# Designing a Minibinder for a CdvA-like Coiled-Coil Protein

Our target is a CdvA-like coiled-coil domain-containing protein from a Candidatus Bathyarchaeota archaeon.

Here is its sequence: MDYSKILGLPVKDIYEREIGTLVGFEIDSRGTPSNFFIMMPNGSFLKVDGEAVEAGKEYVVLKNFWKIRAESLIRSIEITRRRLEALEKLRQEHQIPTNIYDELKNTYTKDMNELNNKITELVSELTKVQEDLKNRLDMMTRIRSINRVQLSTGEVDEISYKAAETMIESNLDITLLEIKETESILARLKNLKQKTSHEPAVSQRSNFIELLRALNNNRQQNADSPLVVRLQSVVQSQQQ

And here is our starting binder, 74 residues long: RRRRRRDDDDDLERDIRRLLRLFREFSSQFAHFFGRAFRNGDGDEDTIEFELRRFMRNMRNLLEILELIRRKRR

Modelled complex:
Amino acid sequence: MDYSKILGLPVKDIYEREIGTLVGFEIDSRGTPSNFFIMMPNGSFLKVDGEAVEAGKEYVVLKNFWKIRAESLIRSIEITRRRLEALEKLRQEHQIPTNIYDELKNTYTKDMNELNNKITELVSELTKVQEDLKNRLDMMTRIRSINRVQLSTGEVDEISYKAAETMIESNLDITLLEIKETESILARLKNLKQKTSHEPAVSQRSNFIELLRALNNNRQQNADSPLVVRLQSVVQSQQQ
Amino acid sequence: RRRRRRDDDDDLERDIRRLLRLFREFSSQFAHFFGRAFRNGDGDEDTIEFELRRFMRNMRNLLEILELIRRKRR
């Protein structure tokens, strides 16, 4: 793909909301984009993984990159934990020289520590994103209330009120969905960090199985929940 | 009386333009989502249902605006 033609394109999220402008990228040794840089309207920059971006002719789509990063961290922790378990089994079975065991043990333990640091960073970023979403929700609620009062006083005509209300309603559902998704991801990341930093190796295998069940349940609930629960809530509020 | 009629016509034109602007925006959002979901073949069924229901609600709201415009003319 000719990446020189992609610079300057608008970036939209999966809900067609404007995120910013694509202003740069980095390419790895295979010629594949490893990172993209997006300038937001306030002039700040967002660095996203190459896999979170879907290129198009007229605009670029930013996928749900927090979910992608969380799933990548979970997979990396799973693999590193399995490596530590296999390493301990090989030592107990006298199938690995002691010097190689010590080297690998140190490497895998360092990898686990780095992964826990990345979880902390992602939790901090997601907490800030969720705070911004909650502030946006509060603003929309305030605006709807002001509009309803001004409709009742006759300061705003009915058609103008309905037009604004329609736009706010259309974006409210998306904001609520995003709050739920960030909350779910935050809970999963905090639970994962607590289990990996707190328990010994035997407990780690048991906790790993429990974590996989929780992640599968959360993924299934998120796949069903964002669309179905949101649509059911919207339908019920329209019927009332 | 002449001014009253001109003001009513201007209000109608403004109302229709606002309705058409909302219709174009919602239709564009849905068409772009639909095109992406089918082109990539990776559209989540729950996400498709969410966007369809949102589009349907938006269209119902536009019909309500149209009805309000019709009542104002009476």

The site combines a helical stretch of the target, E158 to K180, with nearby loops and strands carrying I14, Y15, E16, E54, Y59 and V61. The binder meets it with two helices.

Every structure here, and every judgment that binding rises, falls or holds, comes from computation rather than measurement. We compare each mutant with the reference, meaning the best design so far.

## 1. Positions 15 and 50

We begin with D to P at position 15 and F to Q at position 50. Binder D15 rests on target I159, near the like-charged D157, while F50 packs against target Y15, D173, I174 and L177.

The pair is predicted to reduce affinity, and no reliable bound structure emerges. Proline may disrupt the first helix, and glutamine gives up an aromatic surface, so either could be responsible.

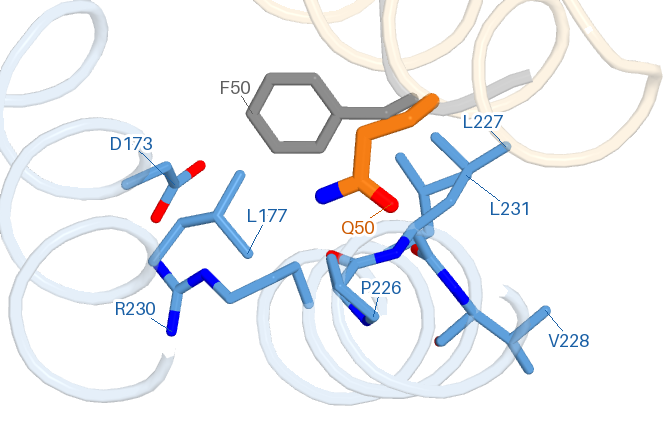
F to Q at position 50, overlaid on the earlier pose near target D173 and L177, with the old side chain gray, the new one orange and target residues blue. Here and below, any dashes link polar atoms that lie close in one sampled model; the text counts only contacts that most of the models share.

## 2. Positions 18, 49 and 64

Next come R to E at position 18, E to Q at position 49 and E to L at position 64. Binder R18 hydrogen-bonds to target S160 and touches A163, E49 has no stable partner, and E64 forms a salt bridge with target K162.

With these introduced, predicted affinity falls, and the binder's placement is uncertain. Losing either polar interaction could explain it.

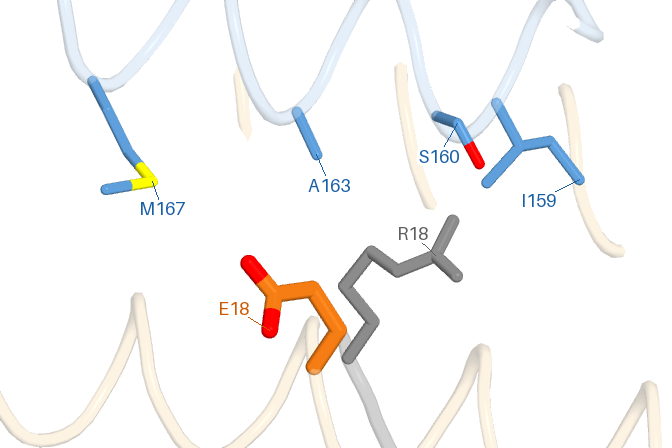
R to E at position 18, beside target I159, S160, A163 and M167.

## 3. Position 46

Now take D to E at position 46, in the second helix, where the aspartate makes no lasting contact with the target.

In the prediction, this mutant looks like a wash. The binder shifts, but the longer acid finds no steady partner either, and we keep the reference.

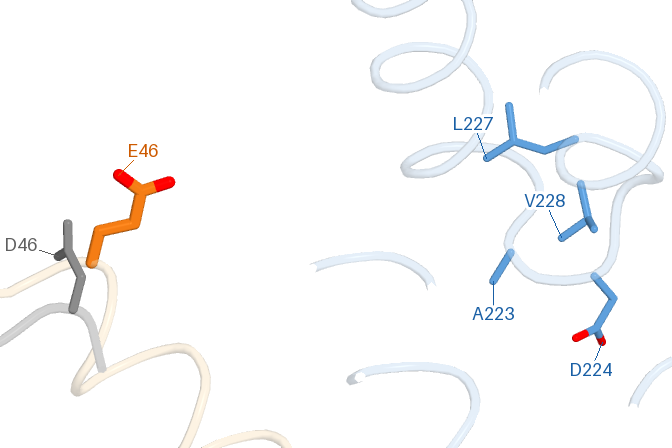
D to E at position 46, with target A223, D224, L227 and V228.

## 4. Positions 47, 50 and 64

Here we have T to I at position 47, F to V at position 50 and E to F at position 64. Binder T47 has no consistent contact, F50 covers the patch around target I174, and E64 pairs with target K162.

Together they make for a worse binder in the model, with no trustworthy pose. Valine may be too small for that patch, and phenylalanine cannot form a salt bridge, but we cannot separate the effects.

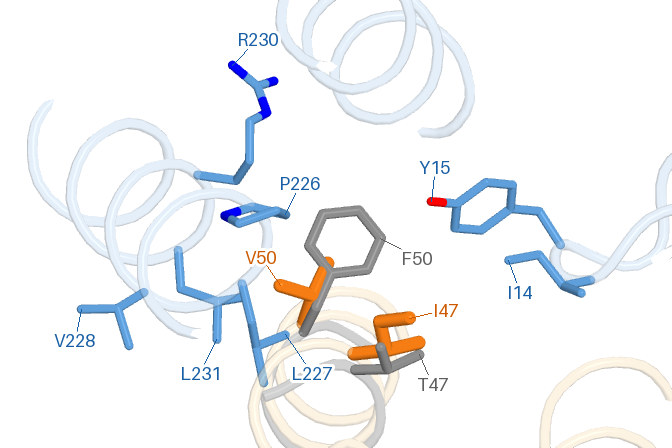
F to V at position 50 and T to I at position 47, overlaid on the earlier pose near target I14 and Y15.

## 5. Position 25

Consider E to V at position 25. This first-helix glutamate only grazes target M167.

Judged against the reference, valine confers no real change in predicted binding, so we leave it behind. The pose shifts and binder D15 moves away from target D157, but valine, perhaps too short, makes no steady contact.

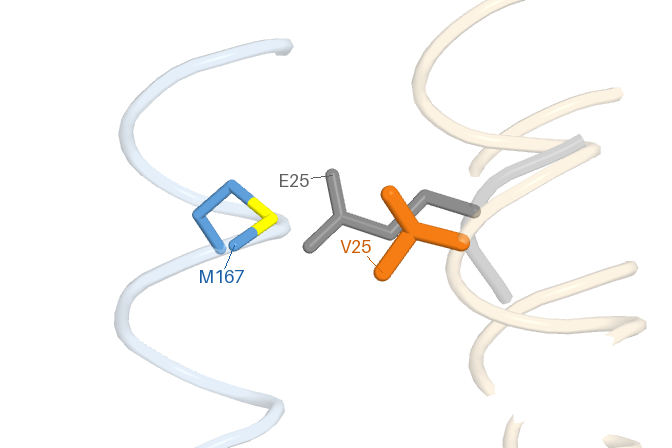
E to V at position 25, near target M167.

## 6. Position 50

This replacement, F to Y at position 50, adds a hydroxyl to the ring lying against target Y15, D173, I174 and L177.

Modeling suggests that the binder loses affinity, and it cannot be placed with confidence. Perhaps this largely greasy patch has little room for a polar tip. That would fit the glutamine mutant, though here the replacement stands alone.

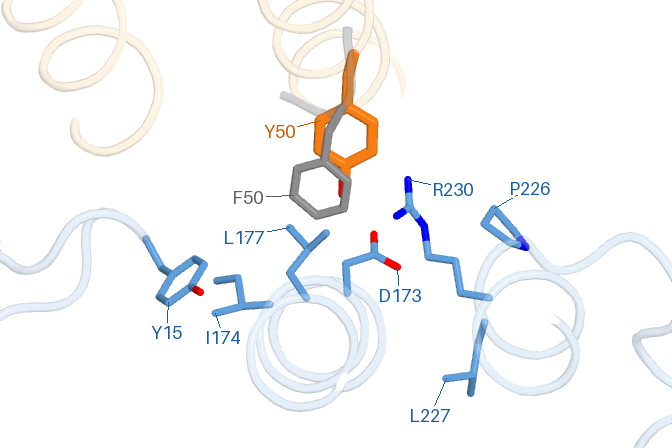
F to Y at position 50, among target Y15, D173, I174 and L177.

## 7. Positions 53 and 65

We turn to R to L at position 53 and I to L at position 65. Binder R53 has no regular partner, while I65 sits against target K162 and A163.

The pair is predicted to be neutral for affinity, and the reference stays. In a shifted pose, L53 reaches target R213 and L65 adds I159. However, binder R36 leaves target V61, and R54 loses its hydrogen bond to the target S170 backbone. Gains and losses may cancel.

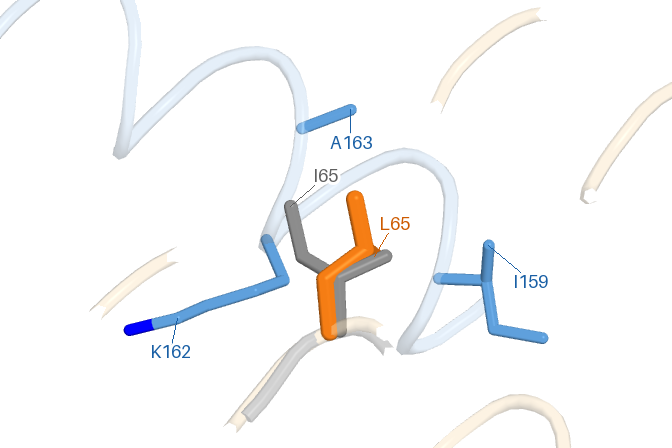
I to L at position 65, with the old binder overlaid on the new pose beside target I159, K162 and A163.

## 8. Positions 25 and 57

Now we combine E to H at position 25 with R to K at position 57. Binder E25 brushes target M167, and R57 lies against E169 while forming a salt bridge with D173.

With both in place, predicted affinity rises, and this becomes our reference. H25 packs against M167 and K57 keeps the D173 bridge, although the pose shifts and binder R54 loses its backbone hydrogen bond to target S170. A ring may reach the methionine better than valine does, but either replacement could supply the gain.

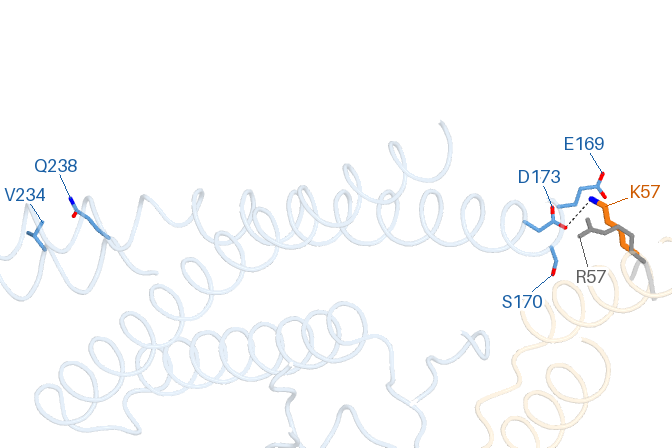
R to K at position 57, near target E169, S170 and D173.

## 9. Position 26

Next is F to M at position 26. This first-helix ring spans target T166, M167 and S170.

The modeled mutant looks like a step backward. Methionine keeps only T166, and elsewhere binder R36 slips off target V61. A flexible chain probably covers this helical face less well than a broad ring.

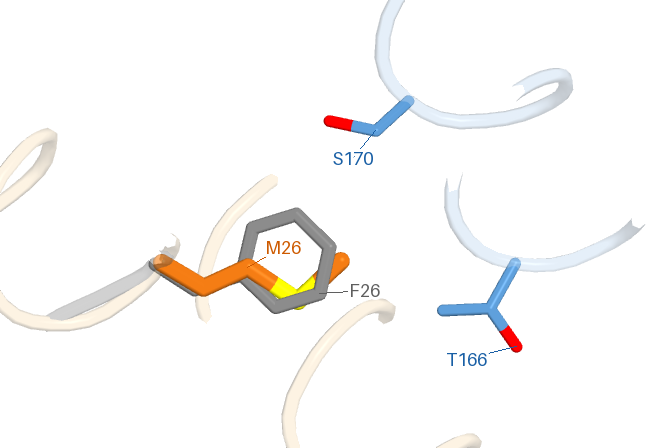
F to M at position 26, with the old binder overlaid on the new pose beside target T166 and S170.

## 10. Position 47

We try T to R at position 47, where the short threonine in the second helix makes no steady contact.

This makes for a far better binder by prediction, and we carry it forward. R47 hydrogen-bonds to the backbone of target I14 and packs against Y15 and L177, while binder F33 gains contact with target E16. Arginine likely succeeds by being long enough to reach the loop and able to donate a hydrogen bond there.

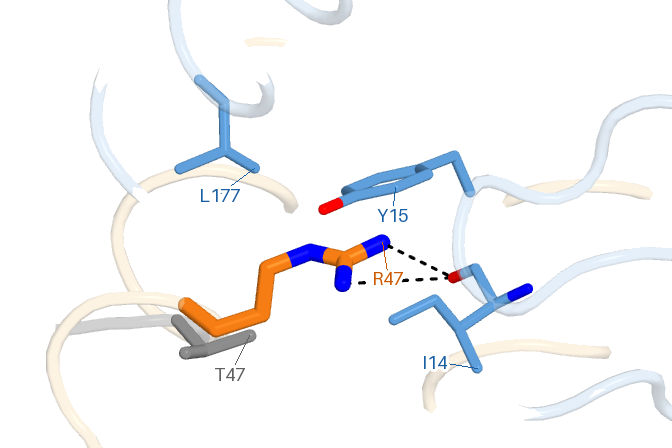
T to R at position 47, with the old binder overlaid on the new pose near target I14, Y15 and L177.

## 11. Positions 15, 45 and 68

This mutant has D to Y at position 15, E to S at position 45 and L to F at position 68. Binder D15 touches target I159, E45 has no stable contact, and L68 nestles against target E158, I159 and K162.

Compared with the reference, predicted binding is sharply diminished. Y15 on the binder gains a hydrogen bond to target D157, S45 remains unengaged, and F68 loses E158. Two new rings may crowd I159, but the contacts do not explain so large a drop.

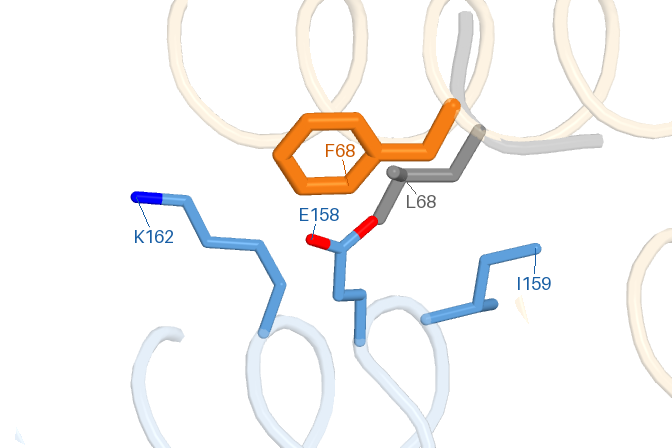
L to F at position 68, against target E158, I159 and K162.

## 12. Positions 21, 32 and 46

Take R to Y at position 21, H to G at position 32 and D to E at position 46. Binder R21 and D46 lack steady partners, while H32 now packs against and hydrogen-bonds to target E16 and Y59.

Modeling suggests a gain in affinity, so all three enter the reference. E46 forms a salt bridge with target K180, Y21 skims M167, and G32 scarcely meets E16 and Y59. Some packing disappears, including binder R47 against target L177.

The bridge may help, although the same replacement was predicted to be neutral alone in the starting design. No single change can take the credit.

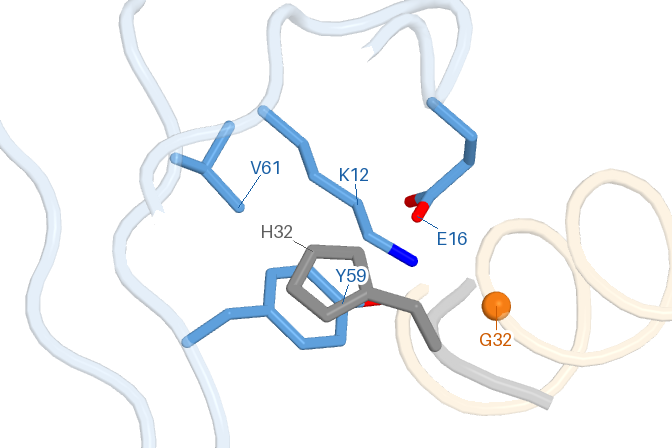
H to G at position 32, near target K12, E16, Y59 and V61.

## 13. Positions 26 and 68

Here are F to N at position 26 and L to H at position 68. Binder F26 now rests on target T166 and S170, and L68 on E158, I159 and K162.

The pair is predicted to reduce affinity greatly. N26 hardly reaches T166, and H68 hydrogen-bonds to E158 but loses K162. Binder R18 also leaves target A163, and N58 loses its hydrogen bond to target S170. The new polar contact probably cannot repay the lost packing.

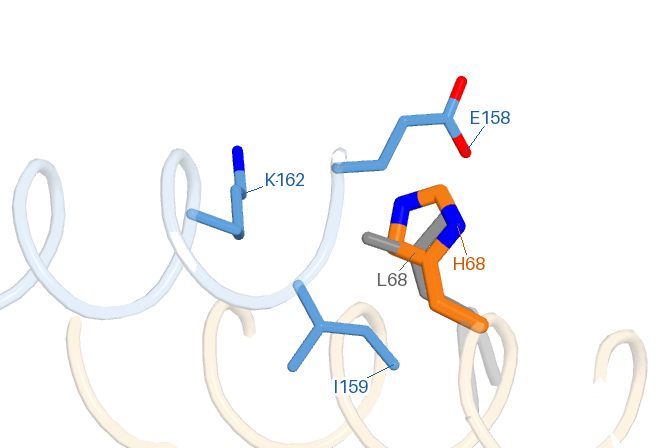
L to H at position 68, beside target E158, I159 and K162.

## 14. Position 47

Consider R to W at position 47. The arginine hydrogen-bonds to the target I14 backbone and lies against target Y15.

With tryptophan introduced, computed affinity falls. W47 packs against I14 and Y15 but lacks the hydrogen bond. The pose shifts, breaking binder E46's bridge to target K180 and bringing binder D15 near the like-charged D157. Bulk alone seems a poor substitute for arginine's flexible reach and polar tip.

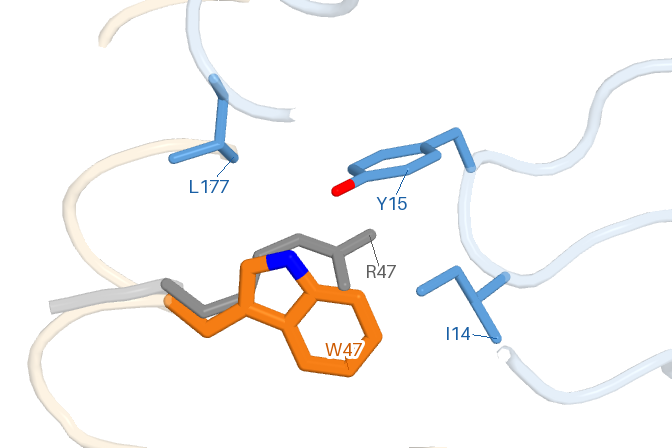
R to W at position 47, near target I14, Y15 and L177.

## 15. Positions 36 and 46

We pair R to E at position 36 with E to D at position 46. Binder R36 hydrogen-bonds to the target I14 backbone, forms a salt bridge with E16 and touches V61. Binder E46 pairs with target K180.

By prediction, this mutant looks like a setback. E36 keeps only V61 and sits near the like-charged target E54, which loses its hydrogen bond from binder N40. D46 no longer engages K180. Charge repulsion and the shorter acid could both contribute.

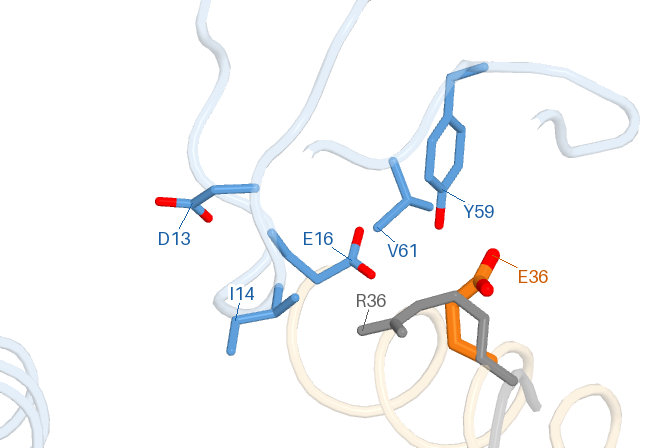
R to E at position 36, with target D13, I14, E16, Y59 and V61.

## What this target wants

Our best design is mutant 12, which carries Y21, H25, G32, E46, R47 and K57. It is predicted to bind far better than the start, with a confidently modeled interface.

Its sequence is: RRRRRRDDDDDLERDIRRLLYLFRHFSSQFAGFFGRAFRNGDGDEERIEFELRRFMKNMRNLLEILELIRRKRR

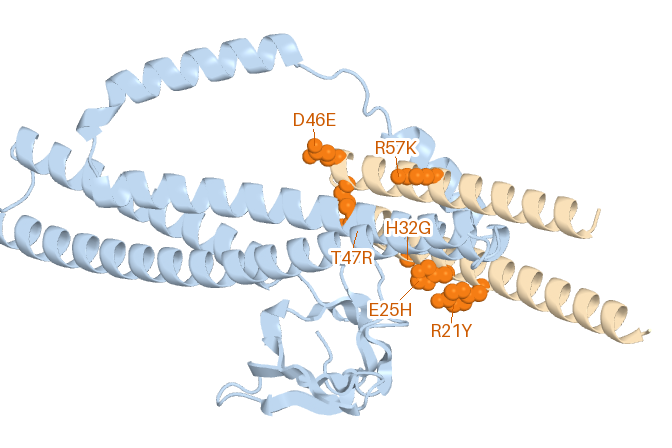
The final complex, with the target pale blue, the binder pale orange and side chains that differ from the start as orange spheres.

Along the target helix, the predictions favor phenylalanine at binder positions 26 and 50, covering target T166 and S170, and I174 and L177, respectively. At the target loop, they favor arginine at binder position 47, the clearest single gain, hydrogen-bonding to the I14 backbone.

Evidence elsewhere comes from combined replacements. It supports aliphatic L68 against target I159 and H25 against target M167. It also supports complementary charges: binder R36 with target E16, E46 with K180, K57 with E169 and D173, and E64 with K162. Binder R18 supplies a hydrogen bond to target S160.

The predictions argue against slimming the side chain at position 26, adding a hydroxyl at 50, or trading the arginine at 47 for aromatic bulk. More tentatively, they advise against rings at 68 and an acid at 36, where the target is already acidic.